A phenylalanine on one of the target's strands lay among nonpolar side chains at the binding site, with glutamines and charged residues nearby. The target was a DUF1934 domain-containing protein from Clostridia, and the binder was a 73-residue minibinder.

Target sequence: MSNKIIIKTKQYDADGNMDTIELKAYGQVIEKNGSIYIKYNQKEEDMEVKNTIKISEDCIKVIKTGSVNSTMTFTKGNKHTNKYATPQGIFLIDTKVNDFKISNGEKKLEVHLDYMIEIQNMFAGRNKMIIKVEK

Starting binder: MNKVRLFLIMEKYYPEEMRGKLKLFIRKVLKEVEENPEEFKKQIEELKKKGVPGVPKNVDDLIKEMKEALKKR

Predicted starting complex, target first:
Amino acid sequence: MSNKIIIKTKQYDADGNMDTIELKAYGQVIEKNGSIYIKYNQKEEDMEVKNTIKISEDCIKVIKTGSVNSTMTFTKGNKHTNKYATPQGIFLIDTKVNDFKISNGEKKLEVHLDYMIEIQNMFAGRNKMIIKVEK
Amino acid sequence: MNKVRLFLIMEKYYPEEMRGKLKLFIRKVLKEVEENPEEFKKQIEELKKKGVPGVPKNVDDLIKEMKEALKKR
Repeated sequence: MSNKIIIKTKQYDADGNMDTIELKAYGQVIEKNGSIYIKYNQKEEDMEVKNTIKISEDCIKVIKTGSVNSTMTFTKGNKHTNKYATPQGIFLIDTKVNDFKISNGEKKLEVHLDYMIEIQNMFAGRNKMIIKVEK
Repeated sequence: MNKVRLFLIMEKYYPEEMRGKLKLFIRKVLKEVEENPEEFKKQIEELKKKGVPGVPKNVDDLIKEMKEALKKR
């Protein structure tokens, strides 16, 4: 039994140019000890990534393991430097949350995450991410 | 890390749910390559000296690879 997961991200650069991506996946939602865990896997040719999105009251963590390894931590008020590890090197992603909202209902979980992101101190912009899970 | 190196890593490994950020990066860098191709020639040669795999042969091939990456989705 699996849950449908939709992640839609609007990505902006410093000049206001925008691009949108939508990812559809199937996985599981687990509610445990006051936290919500969204788990899904991505497998393509030579890439396999296990994803866990841990949602707590004041913190969201996006955890990737496998062909790449990273934990992106989203907390209100603090800039976070995250390492994104790949077979060809590690690059840095800085994030700072503008806001996030969590709506957890009986049939649907919806998470809105609005944050600033900077990649390797050379490319900055805003991301607006919406995660929808059908329970 | 130079911008050519970052492009090569991100093009293969950047998270799917954030891939729009890669396309924005590529468009910005393409403009910079057109404005200052000698800077990117230097970046390519730096990576070749380090033995980095997959480095474009020259600036023209870099542009071609970046344009192909924009056409994905």

All structures and effects on binding were computed rather than measured, and may be mistaken.

At the start, L6, I9 and M10 of the binder's first helix rested on that phenylalanine, target F91. The following loop ran past target K64 and E44, and the second helix lay against target Q11 and F123.

Step 1 combined R5K and E16K, and the pair was predicted to impair binding. In the first helix, binder R5 had hydrogen-bonded to the backbone of target Q88, whereas lysine only grazed that residue. In the loop, K16 traded a hydrogen bond with target Q42 for a salt bridge with target E44. The two effects could not be separated, and neither edit was kept.

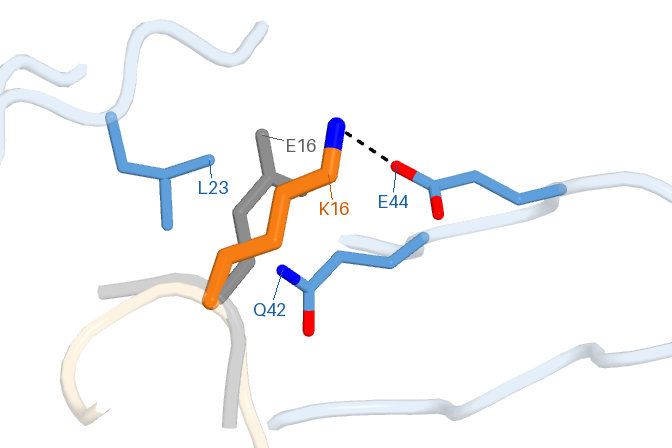
E16K beside target L23, Q42 and E44, with the old side chain gray, the new one orange and target residues blue. Dashes in these pictures mark polar contacts in a single prediction; some don't hold up in repeat predictions, and the text doesn't count them.

Step 2, R5Q alone, came out behind the starting design in the prediction. The shorter glutamine also lost the hydrogen bond to the backbone of target Q88, suggesting that arginine's reach was useful in this design. R5 stayed.

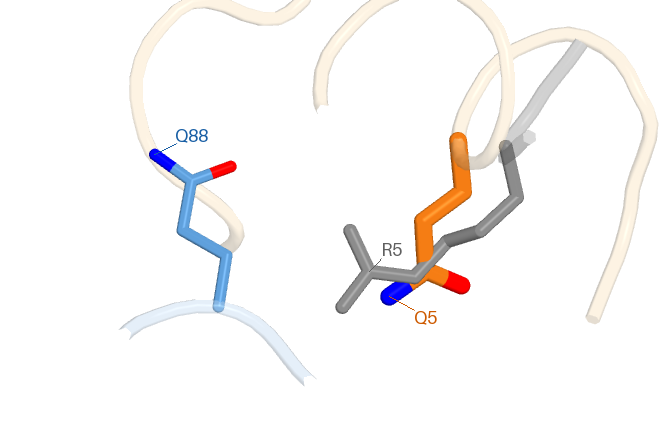
R5Q beside target Q88.

In step 3, E16A was favored by the calculation and became the running best. Binder E16 had touched target L23 and hydrogen-bonded to Q42, but it also sat close to the negative charge of target E44. Alanine made little contact, so relief of that repulsion probably outweighed the lost interactions.

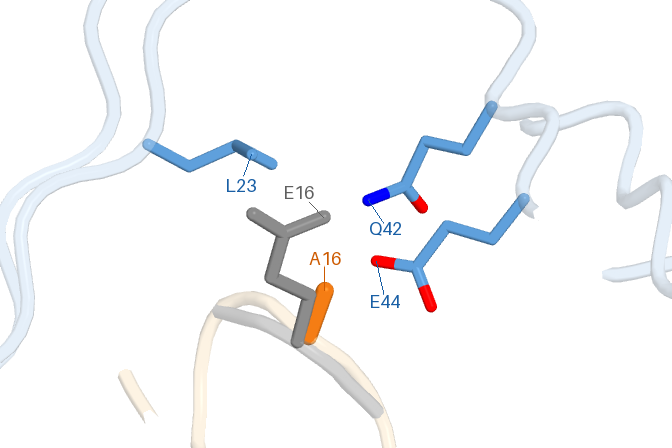
E16A with target L23, Q42 and E44.

Step 4 introduced K3R, and the modelled interaction got much weaker. Either side chain at this first-helix position only brushed target M122. Binder E17 and M18 lost contacts farther along the chain, but nothing local explained so large a drop, and the edit was discarded.

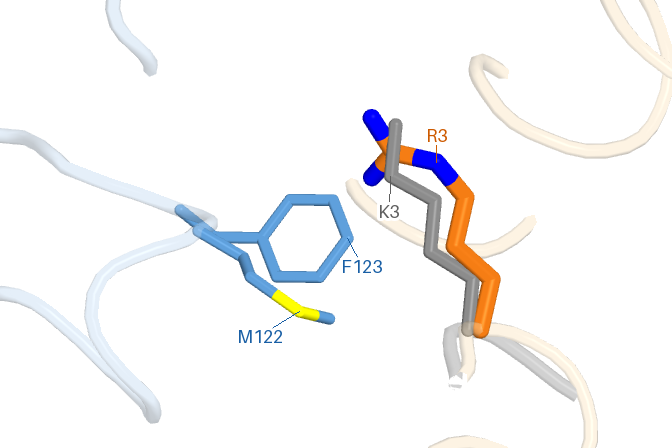
K3R near target M122 and F123.

Step 5, K21I, was predicted to improve binding and joined E16A in the running best. From the second helix, lysine had hydrogen-bonded to target N127 and the backbones of Y12 and R126. Isoleucine gave those bonds up, kept the backbone hydrogen bond to target Q11, and nestled against Q11, F123 and N127. A nonpolar side chain may have suited the surface beside F123 better than a charge that must shed water. Binder R19 also gained a salt bridge with target E44.

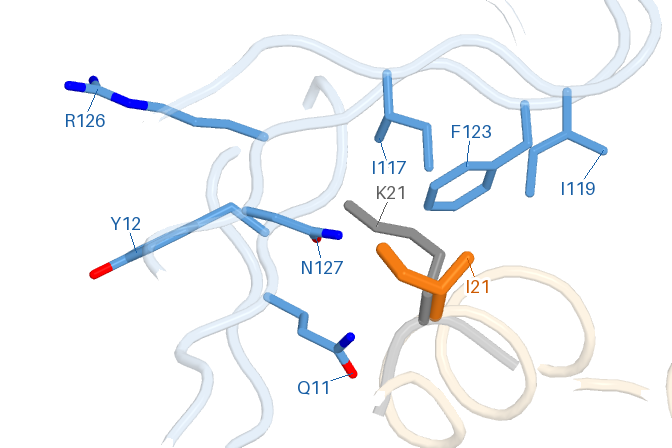
K21I among target Q11, Y12, F123, R126 and N127.

Step 6 paired E17I with R19P, giving a design expected to be a weaker binder. In the loop, E17 had made a salt bridge with target K64 and a backbone hydrogen bond with Q11, while isoleucine lay against target Y84 and F91. Proline, at the start of the second helix, lost the salt bridge to target E44, and the binder shifted on the target. Lost polar contacts or proline's restricted backbone could have been responsible. Both edits were dropped.

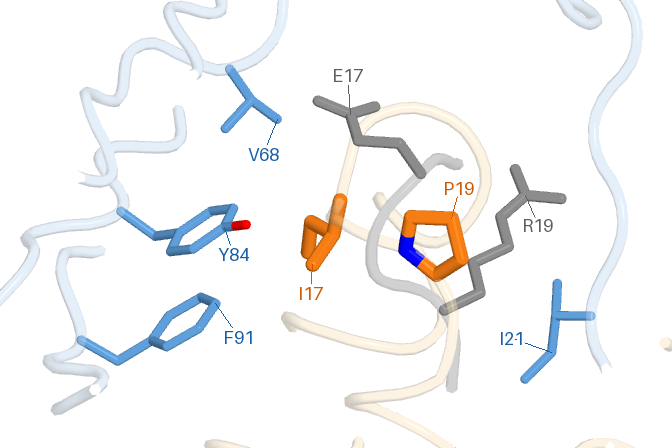
E17I and R19P with target I21, V68, Y84 and F91, the old binder overlaid on the new pose.

Step 7, Y14F with V33A, came out ahead in the prediction, and both edits were carried forward. Binder residue 14, in the loop, contacted target F91 and I119 before and after, while residue 33, in the second helix, had no lasting contact. Removing a hydroxyl beside a nonpolar patch was a plausible benefit, but neither edit was tested alone.

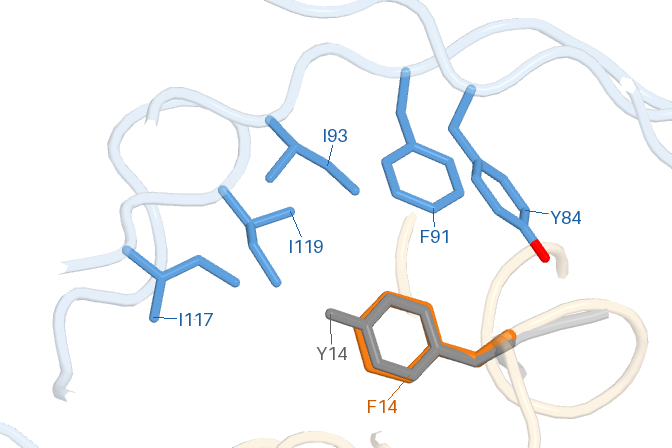
Y14F among target Y84, F91, I93, I117 and I119.

In step 8, E11A left predicted binding about the same and was not kept. Neither side chain at this first-helix position engaged the target steadily, and a new contact between binder I9 and target G89 brought no evident gain.

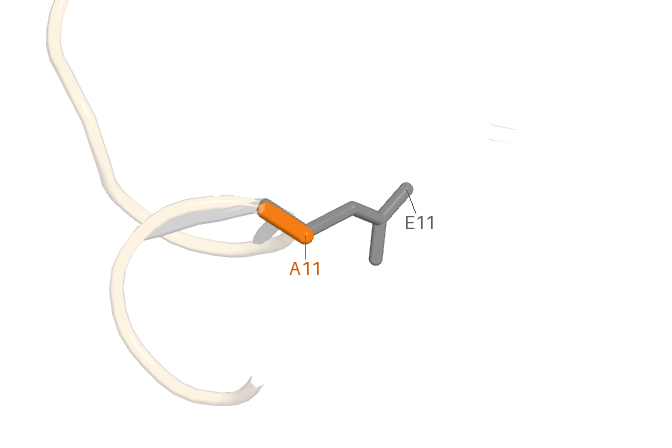
E11A, with no target residue close enough to draw.

Step 9, F7Y with M66L, came out level in the prediction, so the running best stood. These positions, in the first and fourth helices, had no persistent target contact. The salt bridge to target D19 passed from binder R27 to K23, perhaps an even exchange.

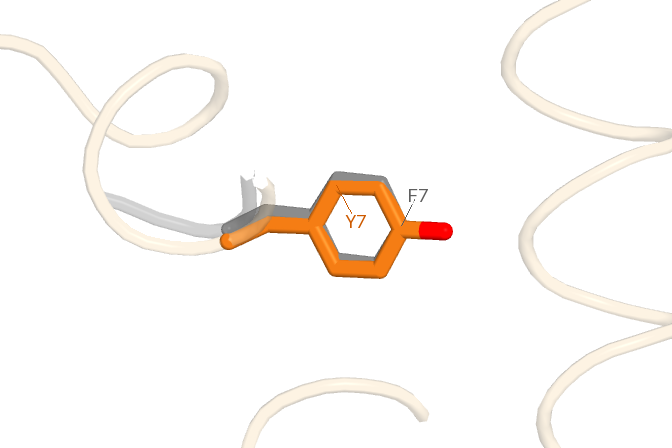
F7Y, with no target residue within drawing range.

Step 10 made G20W, which was strongly disfavored by the calculation. Binder G20, early in the second helix, had hydrogen-bonded through its backbone to target Q11. Tryptophan pressed against target Q11 and I117, but the bond disappeared, the binder moved, and contacts near its N-terminus were lost. The ring was probably too bulky for such a close approach. Glycine stayed.

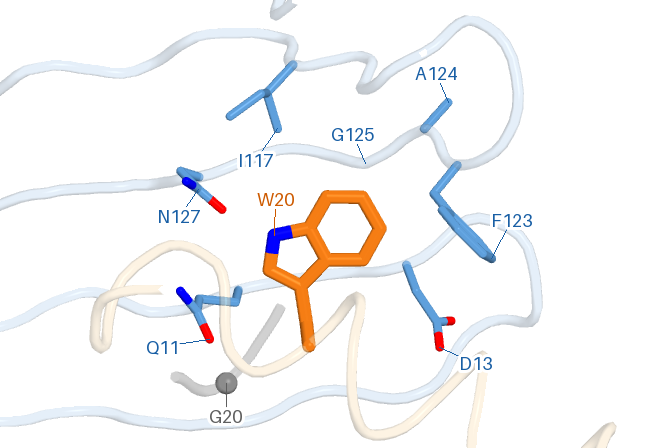
G20W with target Q11, D13, I117, F123 and N127.

With R19Y in step 11, the modelled interaction hardly changed, and the edit was set aside. Tyrosine replaced the salt bridge to target E44 with packing against target I21, while binder K23 paired with target D19. The E44 bridge thus appeared replaceable.

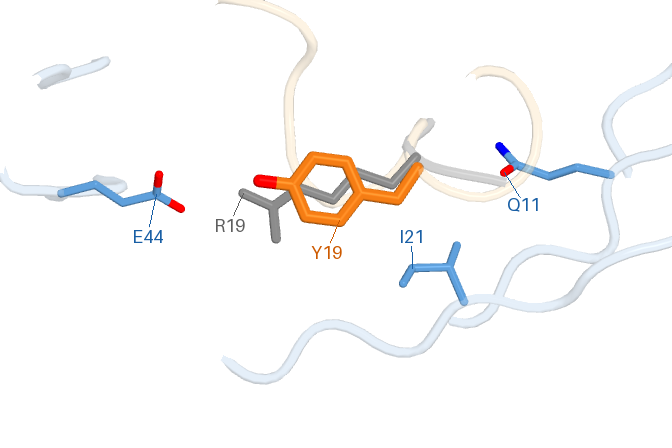
R19Y near target Q11, I21 and E44.

Step 12, G20N, was neither favored nor disfavored by the calculation. Asparagine lost glycine's backbone bond to target Q11 but hydrogen-bonded to target T9 and the backbone of D19. Unlike tryptophan, this modest polar side chain seemed to fit and repay what it displaced. The running best kept G20.

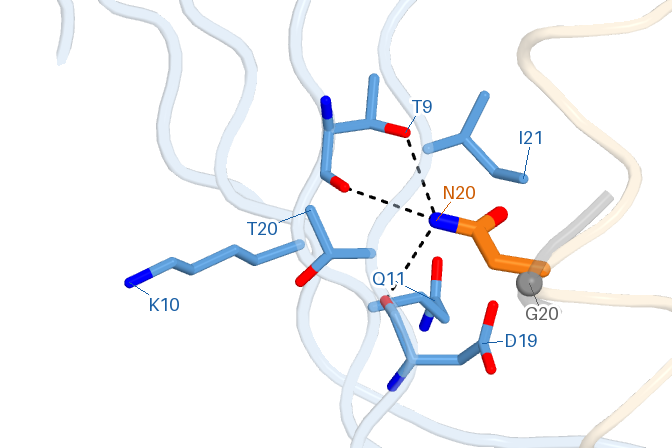
G20N among target T9, Q11, D19 and I21.

In step 13, A16Q was predicted to leave binding much as it was, and alanine remained. Glutamine only skimmed the target around L23, Q42 and E44. Since it is close to glutamate in size but neutral, the result supported the idea that charge had been the drawback of binder E16.

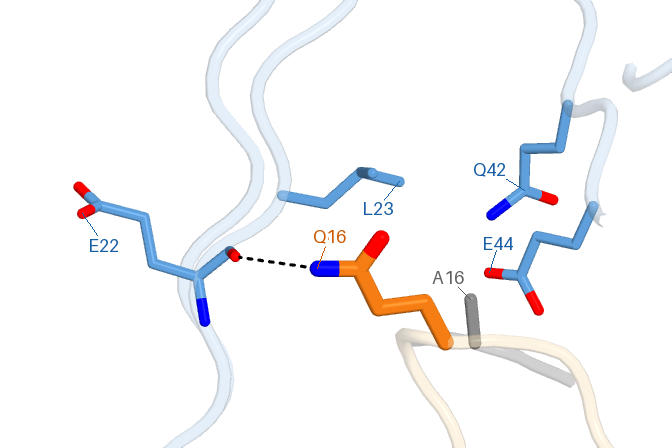
A16Q with target E22, L23, Q42 and E44.

Step 14, F25I, gave a design expected to be a far weaker binder, and it was discarded. Both side chains reached target F123 from the second helix, but with isoleucine, binder M1, K3 and L6 lost contacts with target Q120, M122 and F91, respectively. The aromatic ring may have seated the binder in a way that the shorter, branched side chain could not.

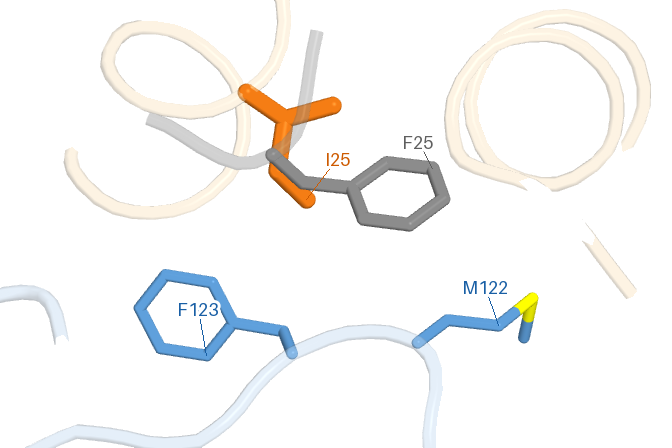
F25I beside target M122 and F123.

Step 15 combined R5Q with P53E and came out even in the prediction, so neither was kept. Binder residue 53 lay in a loop without steady target contact. By now R5 itself only grazed target Q88, as did glutamine. Having no hydrogen bond to lose could explain the difference from step 2, though a contribution from P53E could not be excluded.

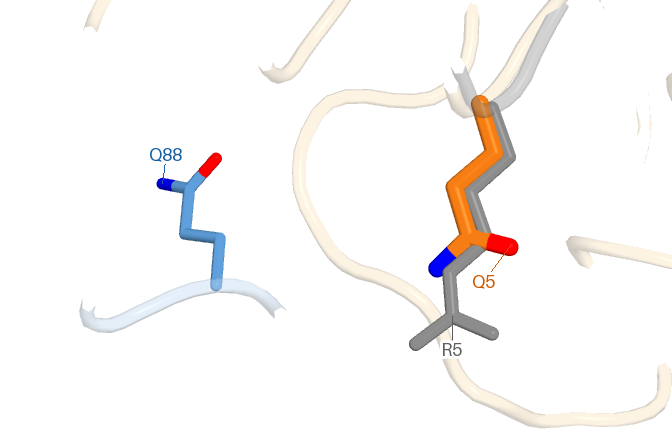
R5Q near target Q88.

In step 16, Y13W left the modelled interaction about as strong, and tyrosine stayed. At the end of the first helix, both rings lay against target M47, V68, T86, P87 and Q88, with a backbone hydrogen bond to Y84. Tryptophan also touched target S67 and hydrogen-bonded to Q88, but tyrosine apparently covered this patch well enough.

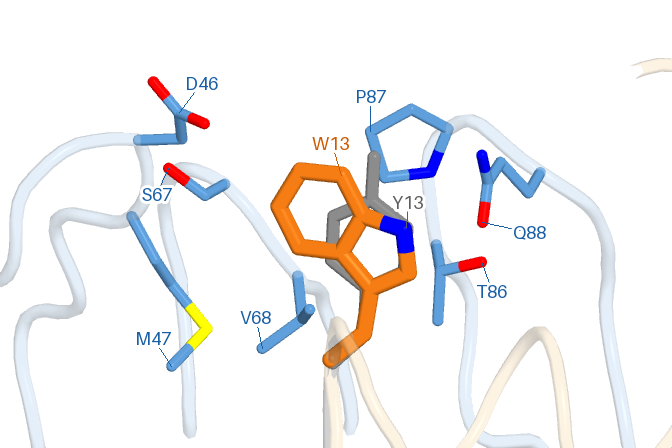
Y13W among target M47, S67, V68, T86, P87 and Q88.

Step 17, R19K, made little difference to predicted binding and was not adopted. Lysine kept the positive charge, yet it leaned on target I21 instead of pairing with E44, again suggesting that this salt bridge was dispensable.

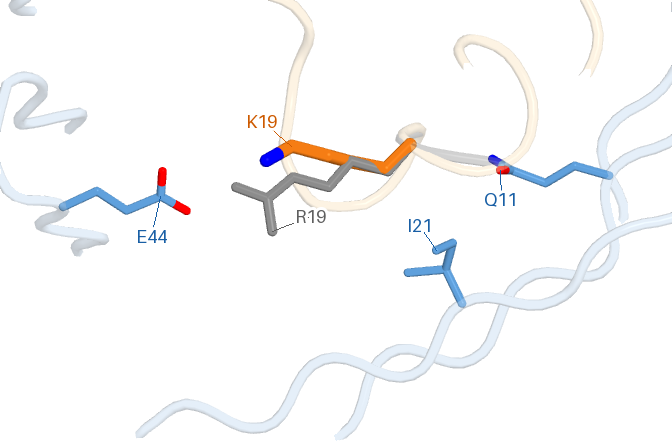
R19K near target Q11, I21 and E44.

The overall best was the design from step 7, carrying Y14F, E16A, K21I and V33A. It was expected to be a far stronger binder than the starting design, and its interface was modelled with confidence.

Final binder: MNKVRLFLIMEKYFPAEMRGILKLFIRKVLKEAEENPEEFKKQIEELKKKGVPGVPKNVDDLIKEMKEALKKR

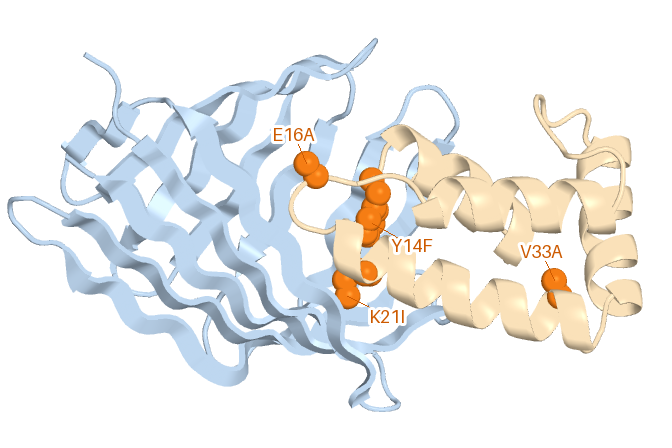
The whole final complex, with the target pale blue, the binder pale orange and side chains that differ from the start as orange spheres.

Overall, the predictions favored nonpolar cover for target F91 and I119, supplied by binder L6, M10 and F14 with I9 alongside, although L6, I9 and M10 were never varied. Against target F123, next to binder L24, they favored isoleucine over lysine at binder position 21 and phenylalanine over isoleucine at 25. Either tyrosine or tryptophan served at binder position 13. Along the polar part of the site, they favored a neutral residue at binder position 16 and glycine or asparagine at 20, and accepted arginine, lysine or tyrosine at 19. Binder E17, paired with target K64, seemed worth retaining, though it was never edited alone. The calculation argued against glutamate at binder position 16, a bulky ring at 20, the E17I and R19P pair, replacing R5 while it bonded to target Q88, and, for unclear reasons, arginine at binder position 3.